Biochemist: The target is a CBS domain-containing protein from the TACK group.

Target sequence: MLRIIDIAVREVKTIEEEETVMKAADIMSQYNIGCLVVTKDGKPTGIITERDLLKRVIVPCLDPRTTKVSKVMSKPLIYGDPDMDLVYAAKFMINHNIKRLPIIDNGKLVGIVTFTDILRTLPEVVKNLEDLLVIGKLHPRFKKLLRR

Starting minibinder: MKETKEEKEKRIKELREATREATEYFLEEFEKLKKSLFKGEFISEELQLLILLVAQKLFLDKAKELFPEDYEVIKEVAEEVFDEYEEKLKKEHQ

Structural biologist: Structures and outcomes alike are computed here, with each effect judged from a predicted interface and nothing measured in a lab.

Biochemist: What does R11Y+A18V+I51M do?

Structural biologist: It is predicted to stabilize the complex and becomes the current lead. In the binder's first helix, Val18 keeps alanine's contact with target Arg141 and adds Phe142, while Tyr11 grazes target Leu145 and Arg148. In the second helix, Met51 meets target Val125 as isoleucine did. Extra nonpolar contact may explain the gain, though no replacement is tested alone.

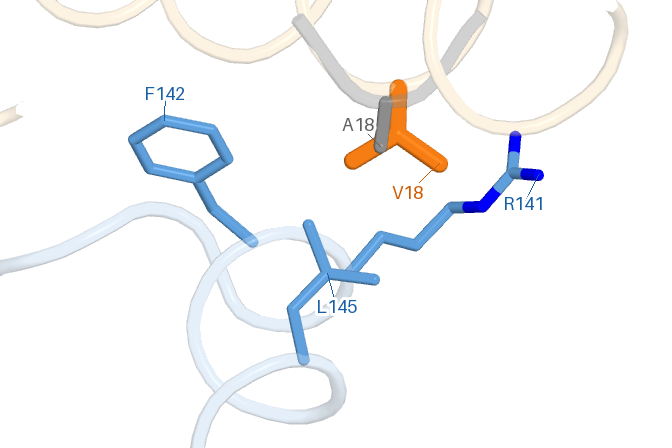
A18V beside target Arg141, Phe142 and Leu145, with the old side chain gray, the new one orange and target residues blue. Throughout, dashed lines are the polar contacts of just the one model drawn; only those that persist from model to model count as bonds in the text.

Biochemist: And L53A+K57E, in the second helix?

Structural biologist: That ranks far lower, with no reliable bound arrangement. In the lead, binder Leu53 covers target Val87, Ala90, Lys91 and Ile94, and Lys57 lies against target Phe115. Alanine probably leaves that greasy patch uncovered, while glutamate shortens the neighboring side chain and reverses its charge.

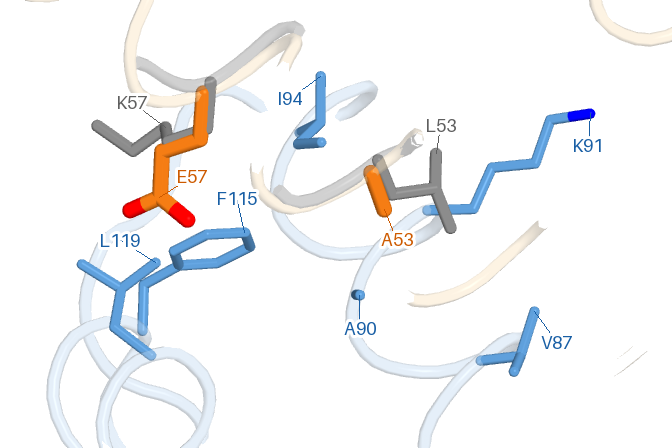
L53A+K57E laid onto the earlier pose, near target Val87, Ala90, Lys91, Ile94 and Phe115.

Biochemist: How does L15F+E29K+L37F+F67Y fare?

Structural biologist: It is expected to hurt badly, and the model cannot place the binder with confidence. The lead's Leu15 skims target Leu145, its Glu29 meets Leu132, and its Leu37 meets Glu124 and Val125. Its loop residue Phe67 nestles among target Phe142, Leu145 and Leu146. Added bulk, reversed charge or the new hydroxyl could each be responsible.

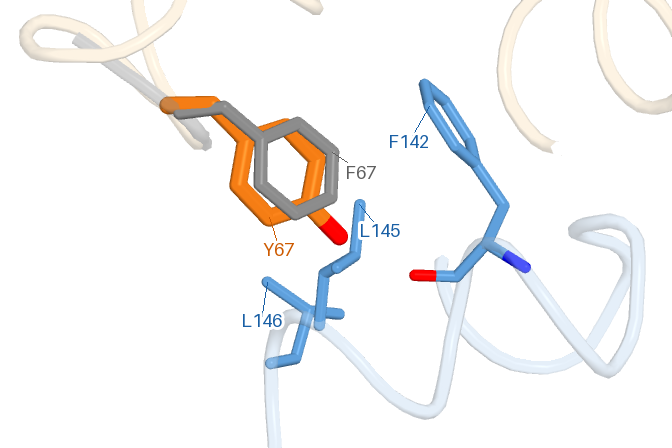
F67Y laid onto the earlier pose, beside target Phe142, Leu145 and Leu146.

Biochemist: What about V18G+F26R, in the first helix?

Structural biologist: The pair is predicted to destabilize the complex severely, leaving its geometry uncertain. Glycine removes the side chain touching target Arg141 and Phe142, and tends to loosen helices. Arginine puts a charge where binder Phe26 lies against target Leu129, Leu132 and Leu133, probably a poor match for leucines.

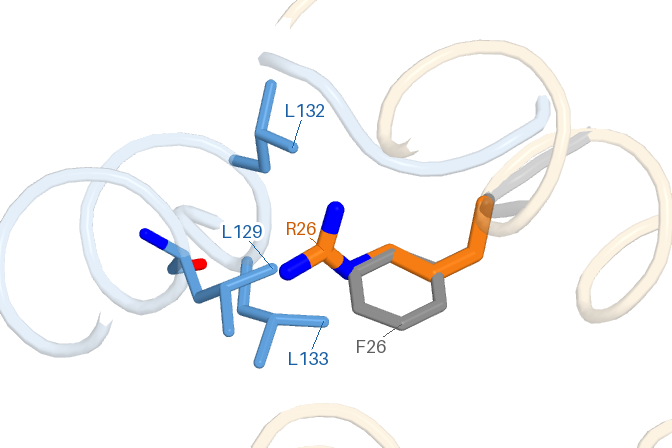
F26R laid onto the earlier pose, facing target Leu129, Leu132 and Leu133.

Biochemist: What comes of L15F+E17T+Q56R?

Structural biologist: It ranks far lower, without a dependable placement. Binder Leu15, Glu17 and Gln56 only brush target Leu145, Arg141 and Ile94, respectively, so the contacts don't explain so large a drop.

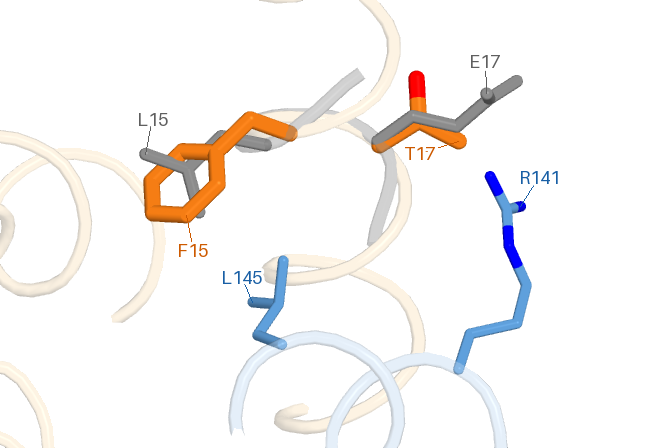
L15F+E17T laid onto the earlier pose, near target Arg141 and Leu145.

Biochemist: And Q56Y+I74V?

Structural biologist: This step is expected to help, and both replacements carry forward. Binder Tyr56 rests against target Ile94, which glutamine only grazed, while Val74, in the third helix, eases away from target Phe142. Binder Tyr11 and Glu14 also settle against target Leu145. A ring plausibly covers isoleucine better than an amide does, but the credit cannot be divided.

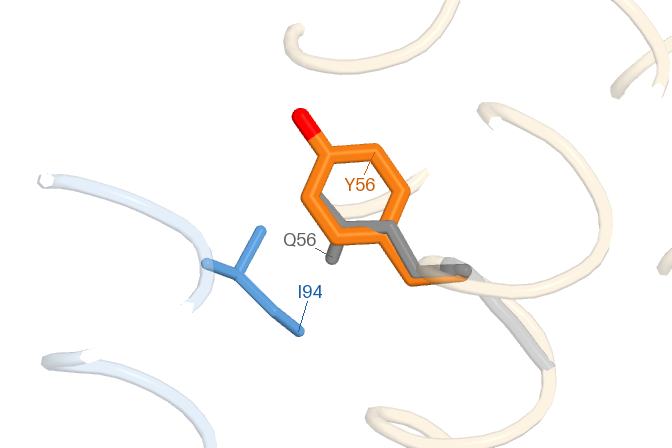
Q56Y next to target Ile94.

Biochemist: What happens with L50I+L53N+Y56E?

Structural biologist: It ranks lower than the current lead, and the binder shifts. Its position 50 leaves target Leu86, Val87 and Leu122 for Lys99, Phe115 and Thr116. Binder Asn53 and Glu56 hold no steady contact, and the first helix loses contacts with target His139 and Arg141. These polar side chains seem ill suited to the patch around target Ile94.

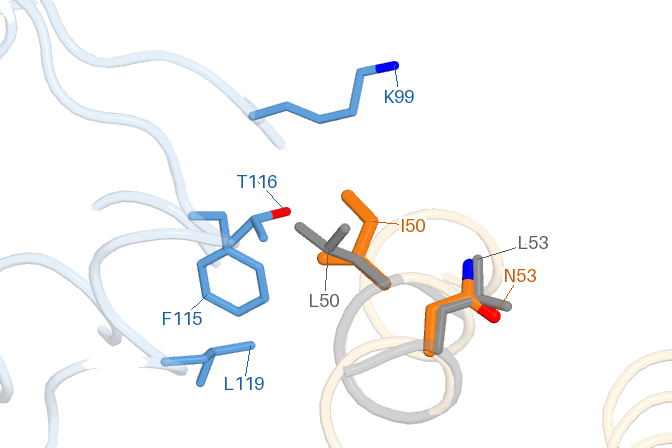
L50I+L53N with the old binder laid onto the new pose, near target Lys99, Phe115, Thr116 and Leu119.

Biochemist: How about Y25W+F67Y?

Structural biologist: It is predicted to destabilize the complex. Binder Trp25 keeps tyrosine's contact with target His139 and adds Leu132 and Leu138. However, Tyr67 retains target Phe142 and Leu146 but loses Leu145, and binder Leu66 lets go of Leu146. The hydroxyl may disturb this nonpolar cluster.

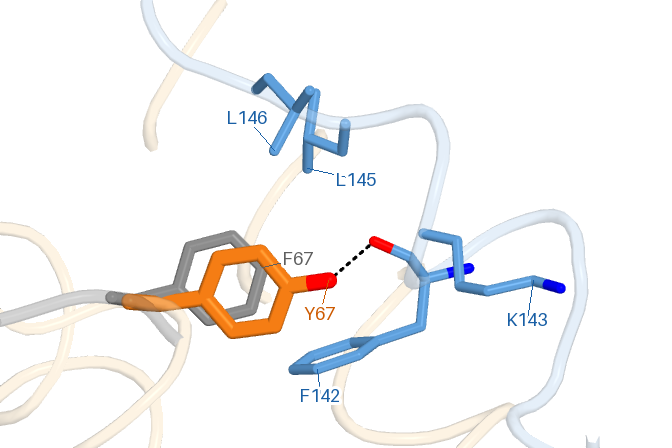
F67Y among target Phe142, Lys143, Leu145 and Leu146.

Biochemist: And L15F+F26I+E46Q+L50K?

Structural biologist: That is expected to hurt greatly, and no trustworthy complex emerges. Lysine brings a charge to where binder Leu50 meets target Leu86, Val87 and Leu122, and isoleucine removes the ring facing the leucines around target Leu132. Either could be costly, although the binder's contacts with target Leu145, from position 15, and Met1, from position 46, may suffer too.

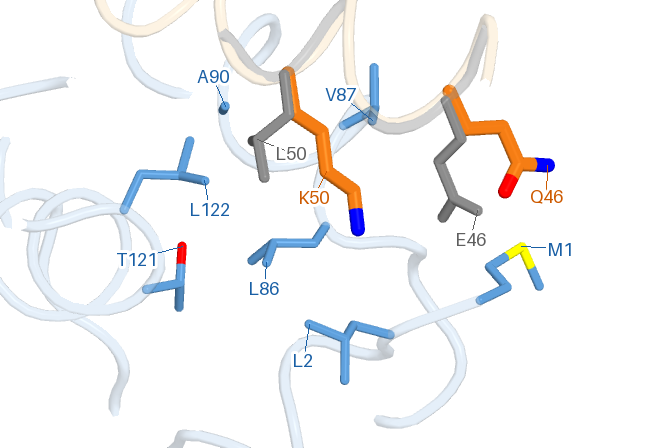
L50K+E46Q laid onto the earlier pose, near target Met1, Leu86, Val87 and Leu122.

Biochemist: What does E17K+A22F+L37F give?

Structural biologist: A far lower ranking, with the binder's position unresolved. Its small Ala22 fits against target His139 and Phe142, where a phenyl ring may not have room. Lys17 would bring like charge near target Arg141, and Phe37 adds bulk by target Glu124 and Val125.

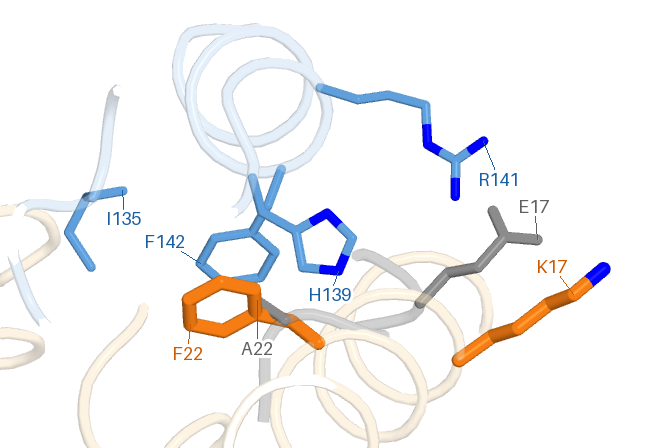
A22F+E17K near target Ile135, His139, Arg141 and Phe142.

Biochemist: What about E17D+F26I+L33K+L50F?

Structural biologist: It is predicted to destabilize the complex sharply, giving no credible arrangement. Binder Leu33, which touches target Asn128 and Leu129, becomes charged, while Phe26 again loses its ring. Phenylalanine may crowd the site of binder Leu50, by target Leu86 and Leu122. Position 17 had only a glancing contact with target Arg141.

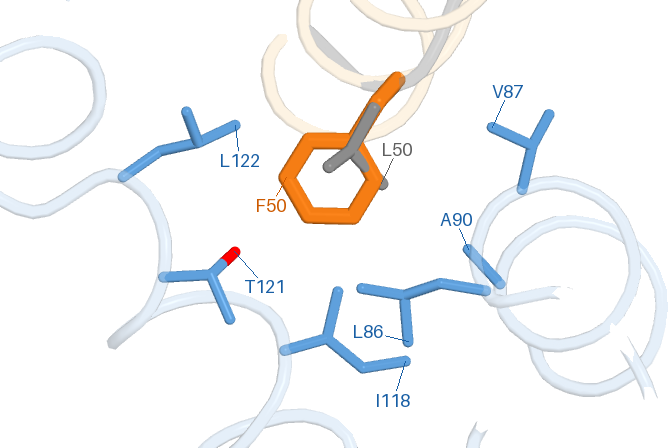
L50F laid onto the earlier pose, near target Leu86, Val87 and Leu122.

Biochemist: And E14K+E46A+F59Y?

Structural biologist: It ranks far lower, and the docking is uncertain. Binder Glu14 touches target Leu145, Glu46 touches Met1, and Phe59 skims Leu133. Removing two acids might matter near the target's basic tail, but the contacts offer no clear cause.

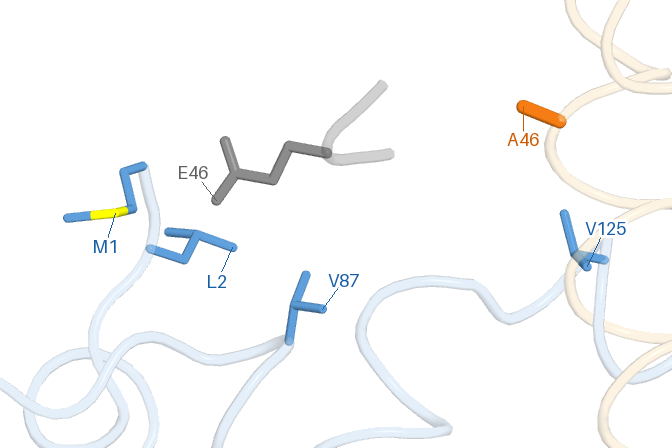
E46A laid onto the earlier pose, near target Met1, Leu2, Val87 and Val125.

Biochemist: How does Y25W+F30T+E46D+V81T do?

Structural biologist: It is predicted to stabilize the complex and becomes the current lead. Binder Trp25 and Thr30 preserve contacts with target His139 and Leu129, respectively. Asp46 trades target Met1 for Val87, despite like charge nearby at target Asp85, and Thr81 has no steady contact. Elsewhere, binder Glu3 forms a salt bridge with target Arg147, and Tyr11 hydrogen-bonds to the backbone of target Leu145, so the benefit may be indirect. Since Y25W is tolerated here, F67Y looks the likelier cause of their earlier joint drop.

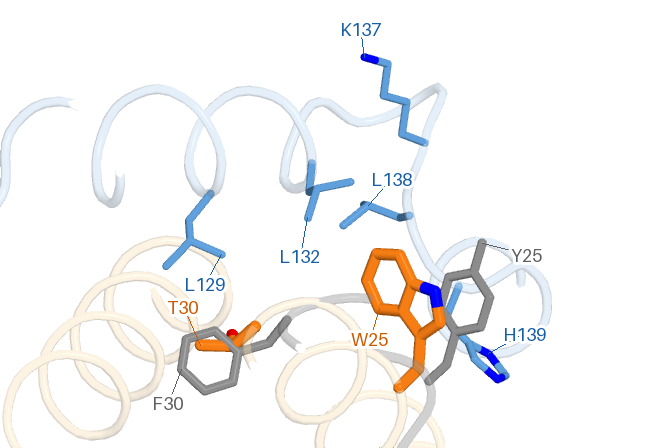
Y25W+F30T near target Leu129, Leu132 and His139.

Biochemist: What follows from K8Y+A22V+L66V+E69Y?

Structural biologist: It ranks about level, so the lead stays. Binder Tyr8 removes a like-charge approach to target Arg147 and touches Arg148. Val22 keeps target His139 and Phe142, Val66 swaps target Ile135 for Leu138, and Tyr69 has no lasting contact. A salt bridge from binder Asp70 to target Arg148 appears as the one from Glu3 disappears, so gains and losses may cancel.

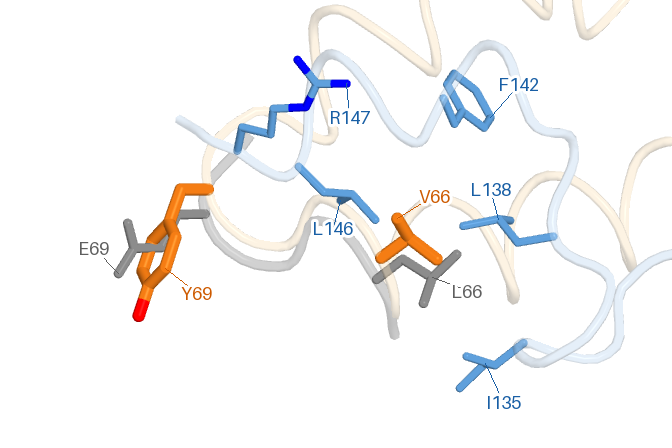
L66V+E69Y near target Ile135, Leu138, Leu146 and Arg147.

Biochemist: And V18S+E21L+L50F?

Structural biologist: This is expected to hurt heavily, with no convincing placement. Serine shrinks the binder side chain touching target Arg141, Phe142 and Leu145, and leucine cannot keep binder Glu21's salt bridge to Arg141. Phenylalanine again may fit poorly against target Leu86 and Leu122.

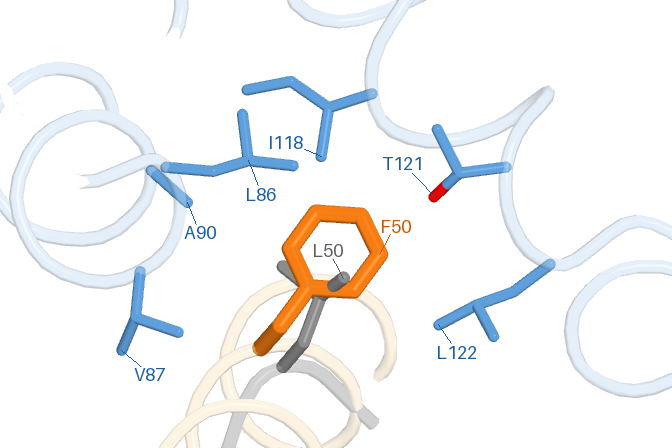
L50F laid onto the earlier pose, beside target Leu86, Ile118 and Leu122.

Biochemist: What about F26H+K57E+D70V?

Structural biologist: It ranks far lower and yields no reliable complex. Histidine keeps a ring at binder position 26, but is probably too small and polar for target Leu129, Leu132 and Leu133. Glutamate replaces the long lysine lying along target Ile94 and Phe115. The binder's loop residue Asp70 only brushed target Arg147.

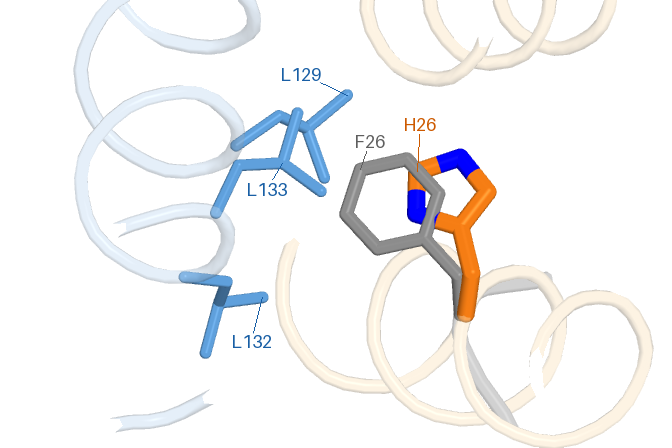
F26H laid onto the earlier pose, facing target Leu129, Leu132 and Leu133.

Biochemist: How does E21Q+L37G+F67S turn out?

Structural biologist: It is predicted to destabilize the complex greatly, leaving the binding mode unclear. Glutamine lacks the charge that pairs with target Arg141, glycine gives up the side chain touching target Val125, and serine removes the ring amid target Phe142, Leu145 and Leu146. Any of these losses could matter.

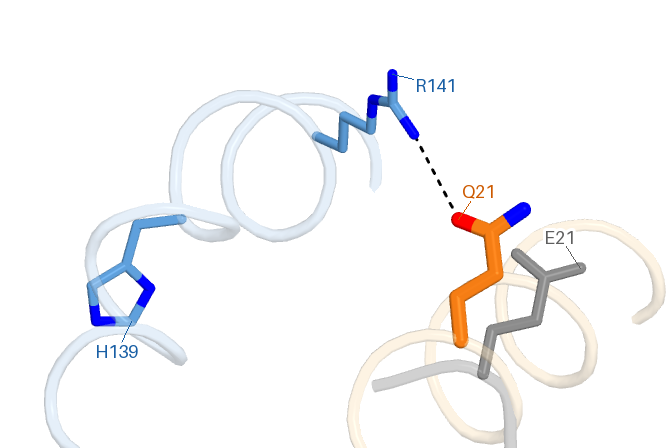
E21Q beside target His139 and Arg141.

Biochemist: And A22G+L49A+E69N?

Structural biologist: It ranks far lower. Binder Gly22 loses target Phe142 and only grazes His139, Ala49 retreats from target Val87, and Asn69 loses a faint contact with target Arg147. Binder Tyr11's hydrogen bond to the target backbone and Glu86's salt bridge to target Lys91 also vanish. Trimming side chains seems to loosen both ends of the interface.

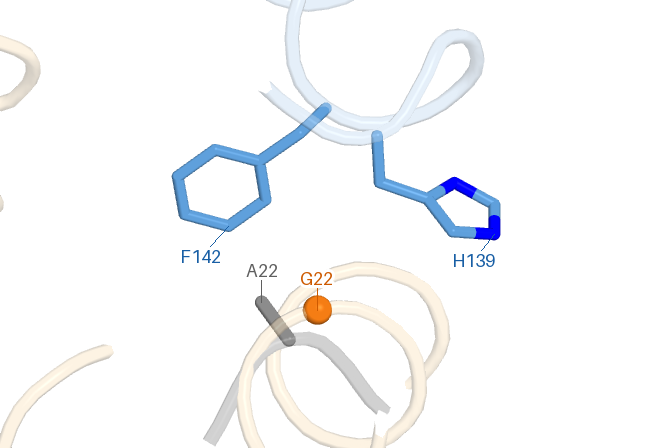
A22G beside target His139 and Phe142.

Biochemist: Which design is best overall?

Structural biologist: The one carrying R11Y+A18V+I51M, Q56Y+I74V and Y25W+F30T+E46D+V81T. It ranks far higher than the start, with a confidently predicted interface.

Final minibinder: MKETKEEKEKYIKELREVTREATEWFLEETEKLKKSLFKGEFISEDLQLLMLLVAYKLFLDKAKELFPEDYEVVKEVAEETFDEYEEKLKKEHQ

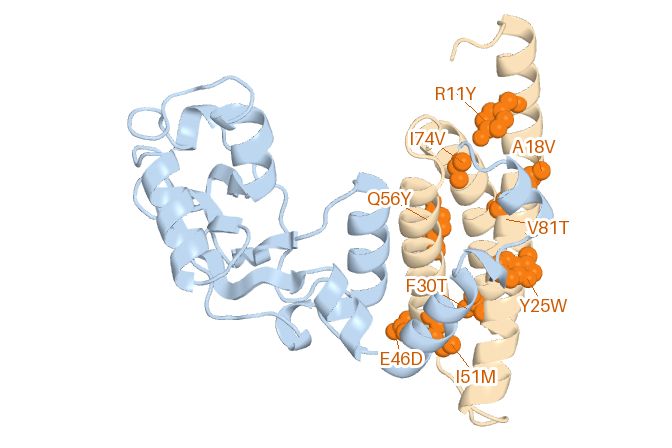
The whole final complex, with the target pale blue, the binder pale orange and side chains differing from the start as orange spheres.

Biochemist: So what does this target want from a binder?

Structural biologist: The predictions favor close nonpolar coverage by two helices, although grouped replacements make each position's role an inference. On the binder's first helix, that means Phe26 against target Leu129, Leu132 and Leu133, leucines at 33 and 37 near target Val125, valine at 18 by target Phe142, and alanine or valine at 22. On the second, it means Leu50 by target Leu86 and Leu122, and Leu53, Tyr56 and the long Lys57 around target Ile94. The binder's loop adds Phe67 among target Phe142, Leu145 and Leu146.

At the edges, the predictions favor acids facing the target's basic residues: binder Glu17 and Glu21 with Arg141, Glu3 with Arg147, and Asp83 and Glu86 with Lys91. Binder Tyr11 adds hydrogen bonds to the target's tail. They disfavor charged or polar side chains at binder positions 26, 53 and 67, lysine at 50, glutamate at 57, phenylalanine at 15, 22, 37 or 50, and glycine at the helical contacts.